Substitutions in a nanobody against a bacterial CPCC domain protein

The target is a bacterial cysteine-rich CPCC domain-containing protein, possibly just one domain of it. The binder is a nanobody (VHH), numbered sequentially along its chain rather than by an antibody scheme.

Target sequence: MPREPFVNVVRDDESGPHACPCCGFLTLGERGGYEICDVCFWEDDGQDEHDADQVRGGPNRGLSLTQARENYARIGAADPTDLKHVRPPNPAEYPPL

Starting nanobody: EVQLVESGGGLVQAGGSLGLSCSASGLTSGSILMGWYRQAPGKQREFVARIYSYGSTDYADTVKGRFTISRDNAKNTVYLQMNSLKPEDTAVYYCSSLGFGRRHYWGQGTLVTVSS

Predicted complex (target, then binder):
């Protein structure tokens, strides 16, 4: 069998790109699939506005989404330990005005 | 073509140990990080552990102290040593890799069953 995509969350829209919940740039091919955002290095475990303040203790360590958003605004990465892995957004990744 | 192949799954009694391995092929520049996730029946897939090419590691709180991730960069292989296993660790374990072009790749999974 070919490799099946990992699906952890009910998708609202299967056509990408989707905005990363941390940095807002269009870096994700799907939501909730544990994709890692190239811009901020947040790993999308499916967190969004409804649970942004929760610390899940998973791939984003001790960070809530709220804290990761604050980190991104301050230093350009979801977690300071990942600064060397991030990059600026490409023009295509900017969401429409 | 990138392929991740897990091995080492099986049946083990609670309190026992089991080692998993995952070999990656087709990654021309290696990988930035490799990791393990698991999915129990009727539950969402959850993060277990990951290891960066530089040796830094992260663990889910539920496995910290019991599981150890390691890697052999020359072989593009990641290992998960699971000790003090509990019935709650029963799941299909999936290997993952963040490879060239920053695509996230998944294996097909290996079943671990922990009997009480």
């Amino acid at each position: 069998m070919p490799r099946e995509p990992f699906v952890n969350v009910v998708r609202d829209d299967e056509s990408g790109p989707h905005a990363c919940p941390c940095c807002g740039f269009l870096t994700l091919g799907e939501r909730g699939g544990y994709e890692i955002c190239d811009v901020c290095f947040w790993e999308d475990d499916g967190q969004d506005e409804h649970d942004a303040d929760q610390v899940r203790g998973g791939p984003n360590r001790g960070l809530s989404l709220t804290q990761a958003r604050e980190n991104y605004a301050r230093i350009g990465a979801a977690d300071p330990t990942d600064l060397k892995h991030v990059r600026p957004p490409n023009p295509a990744e900017y969401p429409p005005l | 073509e990138v392929q991740l192949v897990e091995s080492g799954g099986g049946l083990v009694q609670a309190g026992g140990s089991l080692g998993l391995s995952c070999s990656a092929s087709g990654l021309t520049s290696g990988s930035i990080l490799m990791g393990w996730y698991r999915q129990a029946p009727g539950k969402q897939r959850e993060f277990v552990a990951r290891i960066y090419s530089y040796g830094s590691t992260d663990y889910a709180d539920t496995v910290k102290g019991r599981f150890t991730i390691s890697r052999d960069n020359a072989k593009n292989t990641v290992y998960l040593q699971m000790n003090s296993l509990k019935p709650e660790d029963t799941a299909v374990y999936y290997c993952s890799s963040l490879g060239f072009g920053r695509r996230h790749y998944w294996g097909q999974g290996t079943l671990v069953t922990v009997s009480s």

The site on the target spans strand residues Y34, I36, F41 and E43, loop residues including D38, G57 to P59, R61 and D82, and helical K84 and H85. All structures and outcomes here come from models, and none has been checked by experiment. Each round alters the reference, meaning the best design so far, and its substitutions carry forward only if the variant does better.

Round 1. Problem: What does D58->E in the nanobody's CDR2 do? Solution: Predicted affinity decreases sharply. D58 rests against the target's R61 and forms a salt bridge with it, whereas the glutamate variant has no reliable modelled pose. Glutamate keeps the charge but adds a methylene, so the pairing probably depends on reach as well as charge.

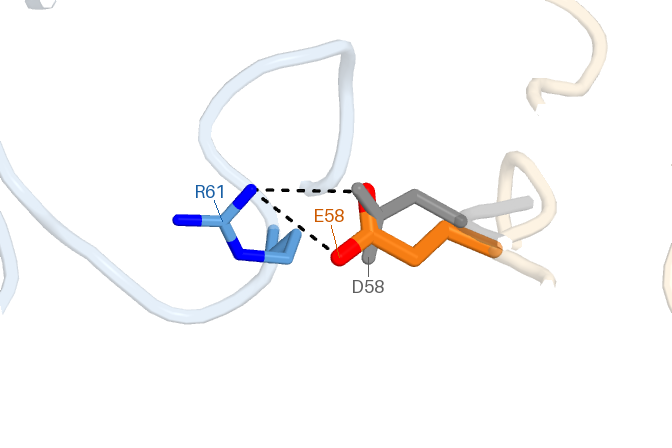
D58->E beside the target's R61, with the old side chain in gray, the new one in orange and target residues in blue. The close-ups each come from a single predicted structure, whose polar contacts are dashed; the discussion ignores those that don't recur across predictions.

Round 2. Problem: How does the nanobody fare with R102->Y in CDR3? Solution: Computed binding goes far down. R102 packs against the target's D38, makes a salt bridge with it and hydrogen-bonds to the backbone of target H85, though it lies near the like-charged target R87. The tyrosine variant cannot be placed with confidence. A neutral ring presumably cannot replace a flexible cation that links two parts of the site.

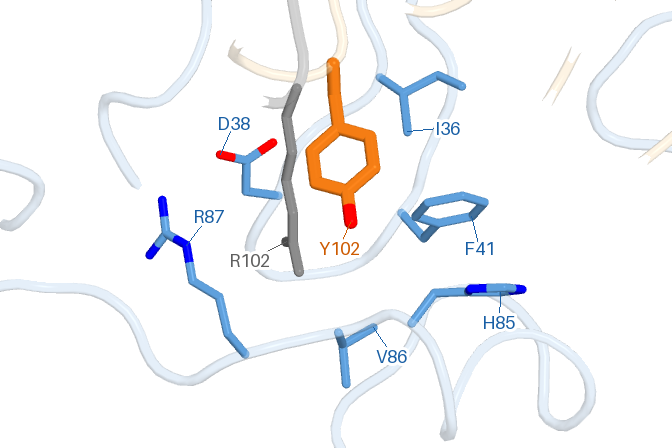
R102->Y with target residues I36, D38, F41, H85 and R87.

Round 3. Problem: What follows from I32->Q in CDR1? Solution: Predicted affinity decreases. I32 lies against the target's H85, and with glutamine the pose becomes uncertain. A polar amide is costlier to take out of water, so it may be a poorer partner for the histidine ring than a hydrocarbon.

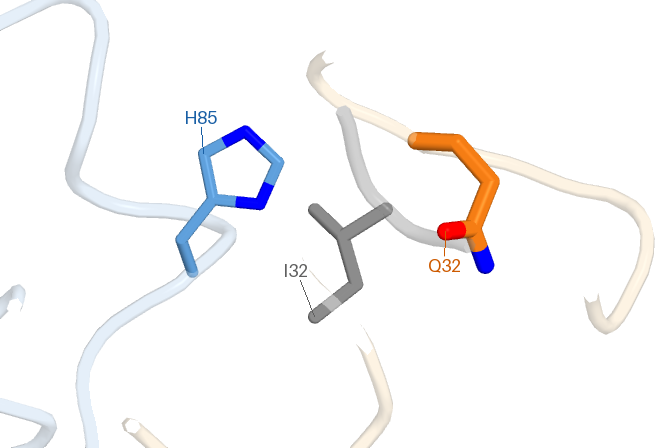
I32->Q next to the target's H85.

Round 4. Problem: Y54->W enlarges an aromatic side chain in CDR2. What is the effect? Solution: There is a large drop in computed binding. Y54 leans on the target's K84, a common pairing of a ring with lysine's long chain. The tryptophan variant yields no trustworthy pose, which suggests that aromatic character alone is not enough here.

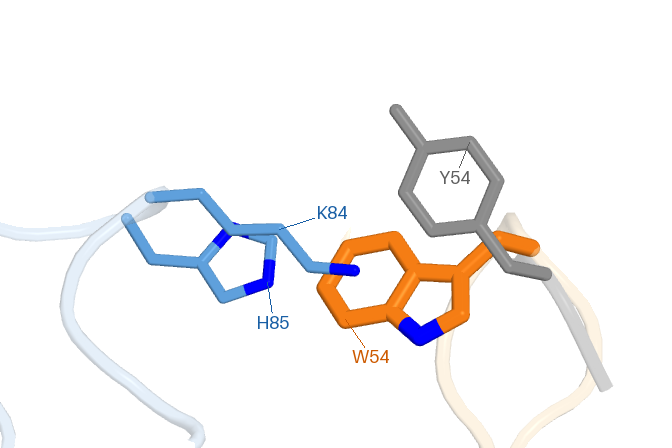
Y54->W with the target's K84 and H85.

Round 5. Problem: What about Y54->R at the same CDR2 position? Solution: Predicted affinity decreases steeply, and the model does not settle on a complex. Arginine removes the ring that touches the target's K84 and would put a positive charge beside that lysine. Repulsion may contribute, but neutral tryptophan also does badly, so losing tyrosine's fit is the likelier shared cause.

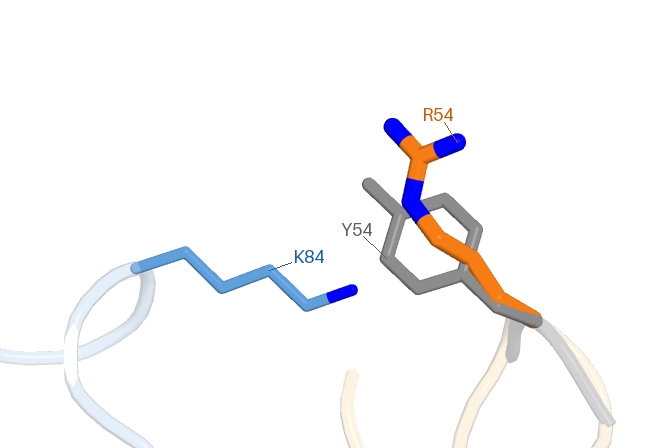
Y54->R laid onto the reference's pose, near the target's K84.

Round 6. Problem: How does Y52->R in CDR2 change things? Solution: Computed binding goes down a long way. Y52 hydrogen-bonds to the target's R61 and D82 and sits against its H85, while no dependable pose emerges with arginine. Although arginine could in principle pair with D82, it would bring a like charge toward R61 and give up the aromatic ring.

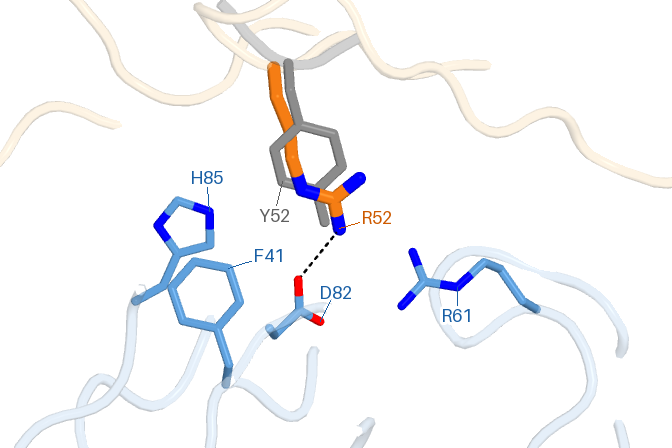
Y52->R among target residues F41, R61, D82 and H85.

Round 7. Problem: Y54->H puts a smaller ring in CDR2. What results? Solution: The variant is far weaker in predicted affinity, and its placement is unclear. Histidine is shorter and more polar than tyrosine and may cover the target's K84 less well. With larger, smaller and charged replacements all unfavorable, this position seems to need tyrosine's particular shape.

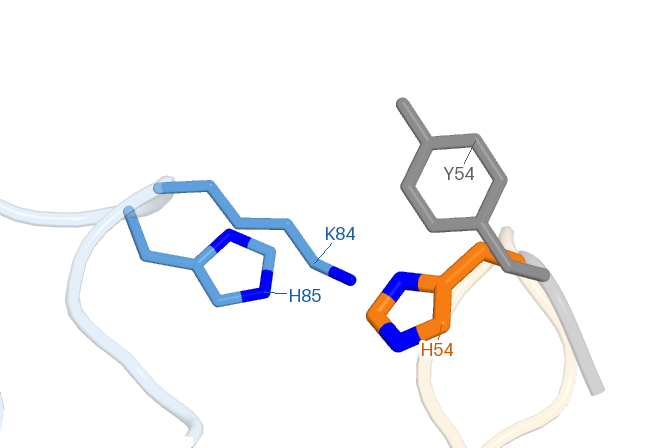
Y54->H alongside the target's K84 and H85.

Round 8. Problem: What happens with D58->Y in CDR2? Solution: Predicted affinity decreases greatly, leaving no credible pose. A tyrosine ring can stack against arginine, but it cannot make the salt bridge that D58 forms with the target's R61. Its bulk may also be awkward beside this target loop.

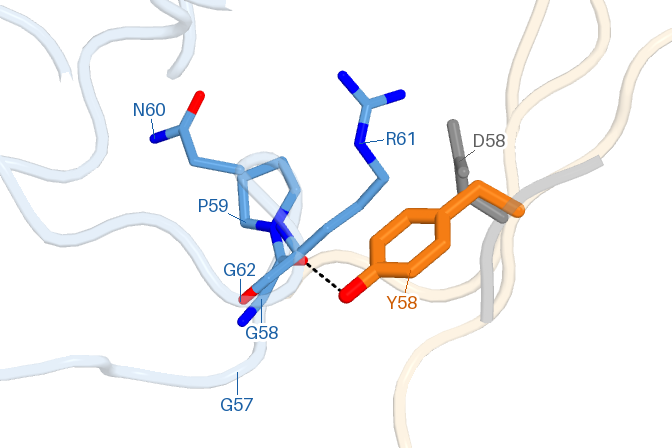
D58->Y by the target loop from G57 to G62, including R61.

Round 9. Problem: What is the effect of R50->L in CDR2? Solution: Computed binding goes down heavily. R50 forms a salt bridge with the target's E43 and both packs against target P59 and hydrogen-bonds to its backbone. The leucine variant's pose is unresolved. Leucine would relieve the like-charge encounter with target R61, but it can make neither polar bond, and those bonds apparently matter more.

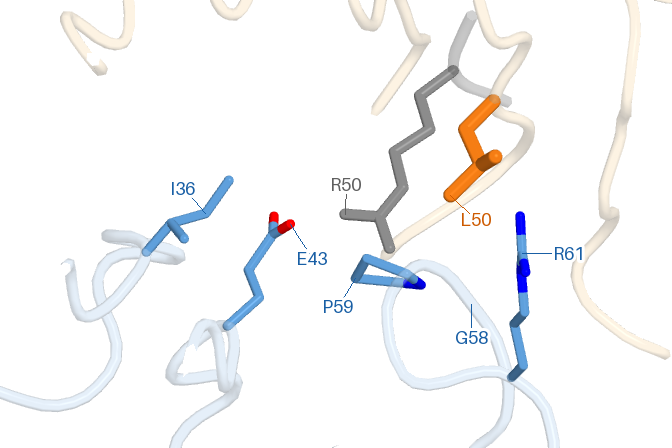
R50->L with target residues I36, E43, G58, P59 and R61.

Round 10. Problem: D58->S places a small, neutral side chain in CDR2. How does it do? Solution: A large decrease in predicted affinity follows, with no firm pose. Serine is unlikely to crowd anything, but it lacks the charge to pair with the target's R61. Taken with glutamate and tyrosine, this suggests that the position needs both a carboxylate and aspartate's short length.

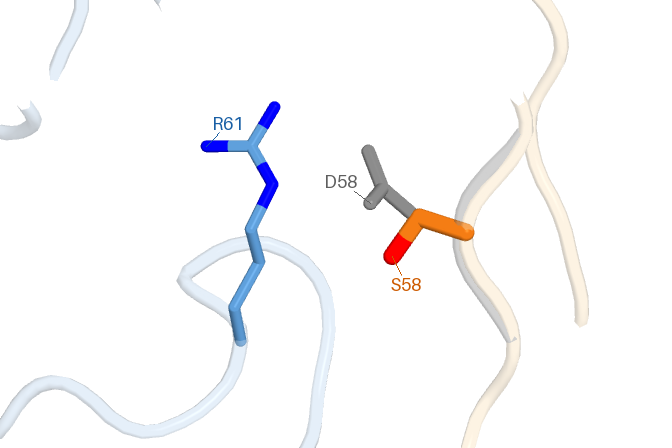
D58->S superimposed on the reference's pose, with the target's R61.

Round 11. Problem: What comes of Y52->S in CDR2? Solution: Computed binding goes down markedly, and the complex is not modelled reliably. Serine keeps a hydroxyl, but is probably too short to reach the target's R61 and D82 or to cover its H85. Like arginine, it lacks the ring, which may be the important loss.

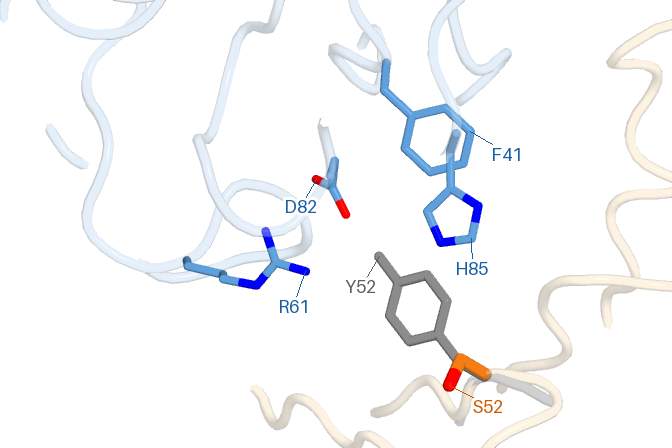
Y52->S laid onto the reference's pose, amid the target's F41, R61, D82 and H85.

Round 12. Problem: How does R102->H in CDR3 compare with the reference? Solution: It falls far below in predicted affinity, and its docking is uncertain. Histidine can donate hydrogen bonds but is shorter than arginine and mostly uncharged at neutral pH. It is thus unlikely to span the target's D38 and H85 backbone as R102 does.

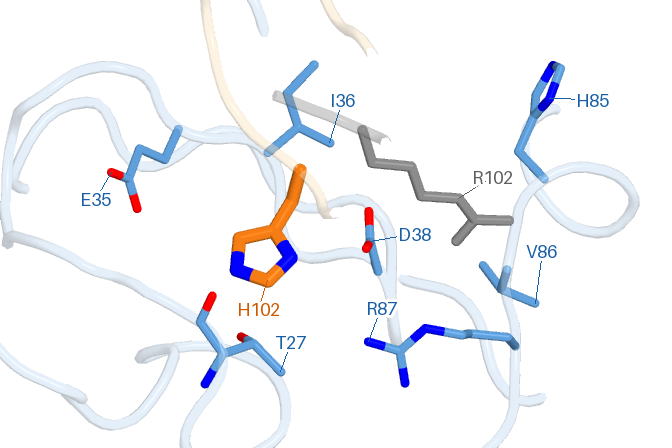
R102->H near target residues I36, D38, H85 and R87.

Round 13. Problem: What does I32->L in CDR1 do? Solution: Predicted affinity increases, and this variant becomes the reference. Leucine touches the target's H85 as isoleucine does, so the visible differences lie elsewhere. Nanobody Y54 now also meets H85, and nanobody R102 gains packing and a backbone-to-backbone hydrogen bond with target I36. Meanwhile nanobody L33 loses touch with target I36 and F41, and nanobody L98 with F41. Unlike glutamine, leucine stays nonpolar, and its different branching may let the loops settle more favorably.

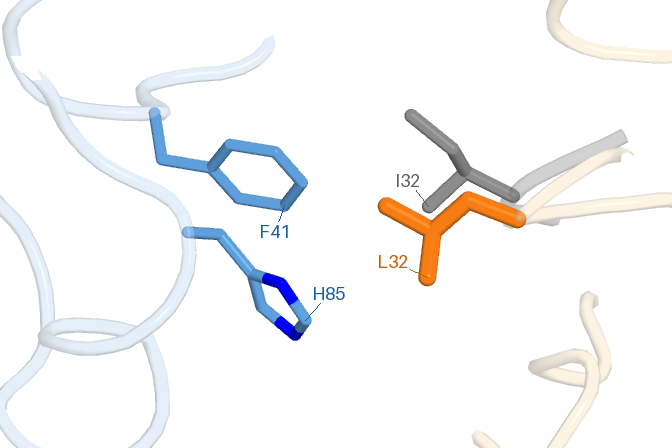
I32->L with the target's F41 and H85.

Round 14. Problem: R102->G removes a CDR3 side chain altogether. What is the consequence? Solution: Computed binding goes down sharply. The backbone hydrogen bond to the target's I36 survives. Gone are the salt bridge to target D38, the bond to the target's H85 backbone and the packing against its I36, D38 and F41. The main-chain link evidently cannot make up for the side chain.

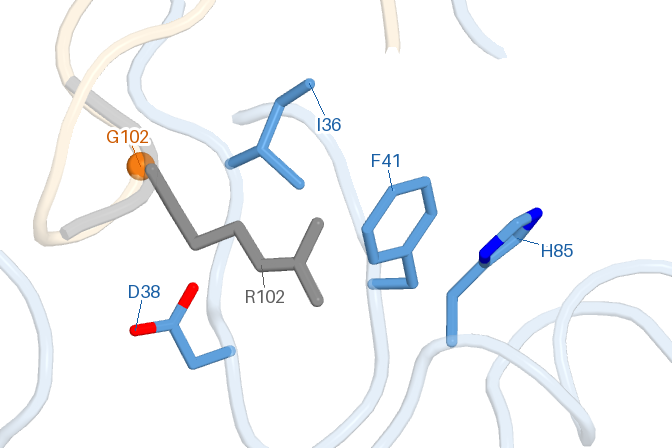
R102->G with target residues I36, D38, F41 and H85.

Round 15. Problem: How does S31->P + Y52->F + G101->S, one substitution in each CDR, perform? Solution: Computed binding goes up, and all three enter the reference. Y52 hydrogen-bonds to the target's R61 and D82, whereas F52 gives up those bonds and lies against target F41 and H85. Nanobody position 31 has no lasting target contact before or after, and position 101 only grazes target D38 either way. Aromatic packing may help, and proline and serine may stiffen their loops, but no one substitution can be credited. The hydroxyl at 52 is dispensable, at least in this combination.

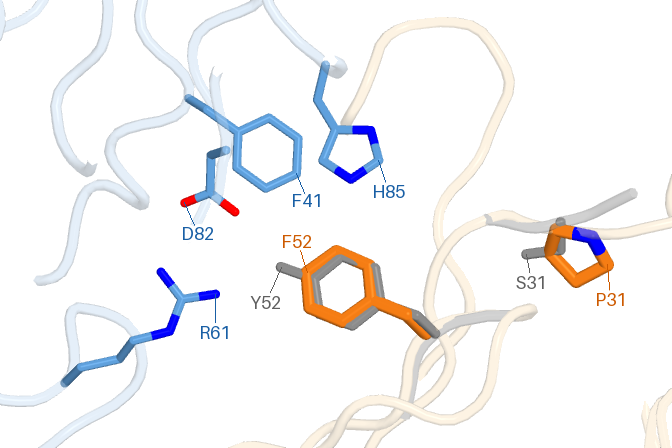
Y52->F and S31->P, with target residues F41, R61, D82 and H85.

Round 16. Problem: What is the result of H104->Q in CDR3? Solution: Predicted affinity decreases. Glutamine retains histidine's hydrogen bond to the backbone of the target's Y34, but loses the packing against Y34 and the hydrogen bond to target E43. Nanobody R102 also loses its backbone bond and packing with target I36, and nanobody R103 no longer rests on target E35. The histidine ring may help hold this stretch of CDR3 along the target strand.

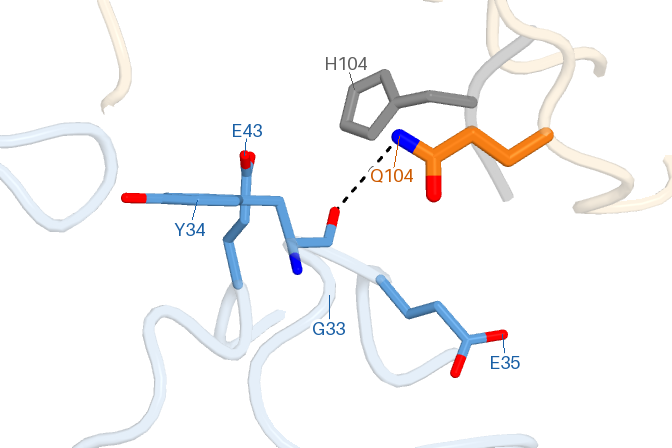
H104->Q by the target's G33, Y34, E35 and E43.

Round 17. Problem: R102->E reverses a charge in CDR3. What follows? Solution: Predicted affinity decreases by a wide margin, and no convincing pose remains. Glutamate would face the target's D38 with a like charge and could not donate arginine's hydrogen bond to the backbone of target H85. Since tyrosine, histidine and glycine also fare badly, the missing long cation is probably the main cause.

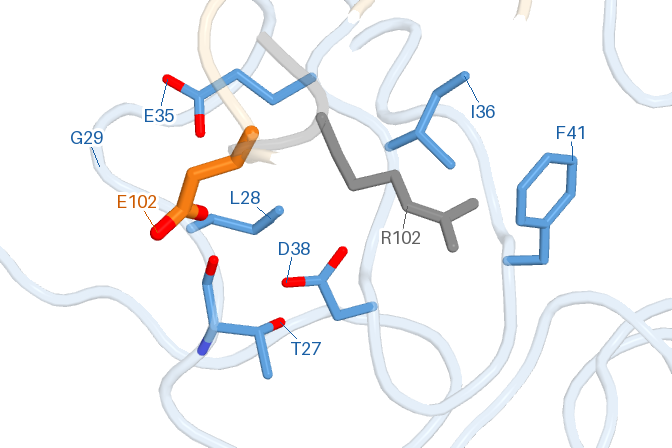
R102->E laid onto the reference's pose, near the target's E35, I36, D38 and F41.

Round 18. Problem: What does S53->D in CDR2 do? Solution: Computed binding goes up, and the substitution is kept. Neither serine nor aspartate makes a persistent contact with the target. Elsewhere, the nanobody's framework F47 gains packing against target Y34 and a backbone hydrogen bond to it. An indirect shift in the pose is possible, but the contacts do not explain how aspartate would cause it.

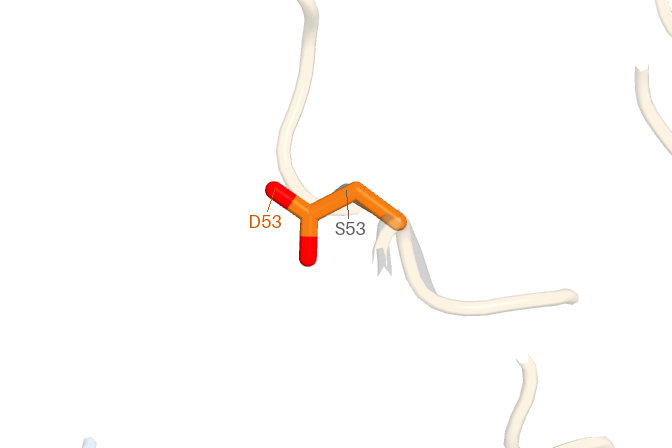
S53->D, with no target residue close enough to be drawn.

The best design overall carries S31->P + I32->L + Y52->F + S53->D + G101->S. Its predicted affinity is far above that of the starting nanobody, and its interface is modelled with confidence.

Final nanobody: EVQLVESGGGLVQAGGSLGLSCSASGLTSGPLLMGWYRQAPGKQREFVARIFDYGSTDYADTVKGRFTISRDNAKNTVYLQMNSLKPEDTAVYYCSSLGFSRRHYWGQGTLVTVSS

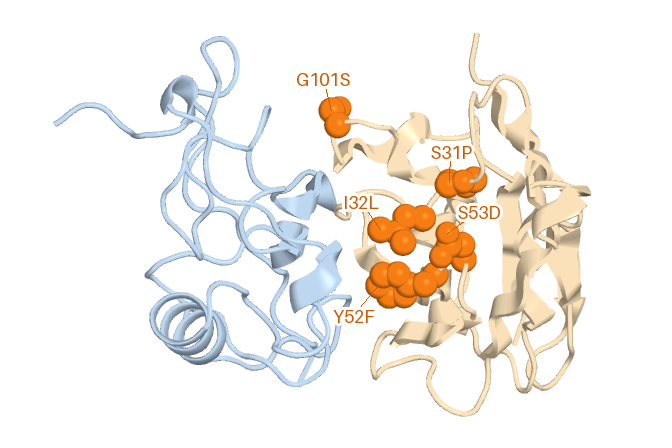
The whole final complex, with the target in pale blue, the nanobody in pale orange and side chains that differ from the start as orange spheres.

For this target, the predictions favor three precisely fitted charge pairs: nanobody R50 with target E43, nanobody D58 with target R61, and nanobody R102 with target D38. Both arginines also bond to the target's backbone. Around the target's F41, K84 and H85, they favor nonpolar and aromatic nanobody side chains: leucine at 32, a ring at 52 and tyrosine at 54. Histidine at nanobody 104 suits the target's Y34 and E43. Nanobody Y37, R45, F47, D61, L98 and R103 also contact the target in the final model, but are never varied. Nanobody D53 is favored without touching the target, while P31 and S101 are supported only together with F52.

The predictions argue against neutralizing the nanobody's three paired charges, reversing the one at 102 or even lengthening the acid at 58. They also disfavor glutamine at 32 or 104, arginine or serine at 52, and tryptophan, arginine or histidine at 54.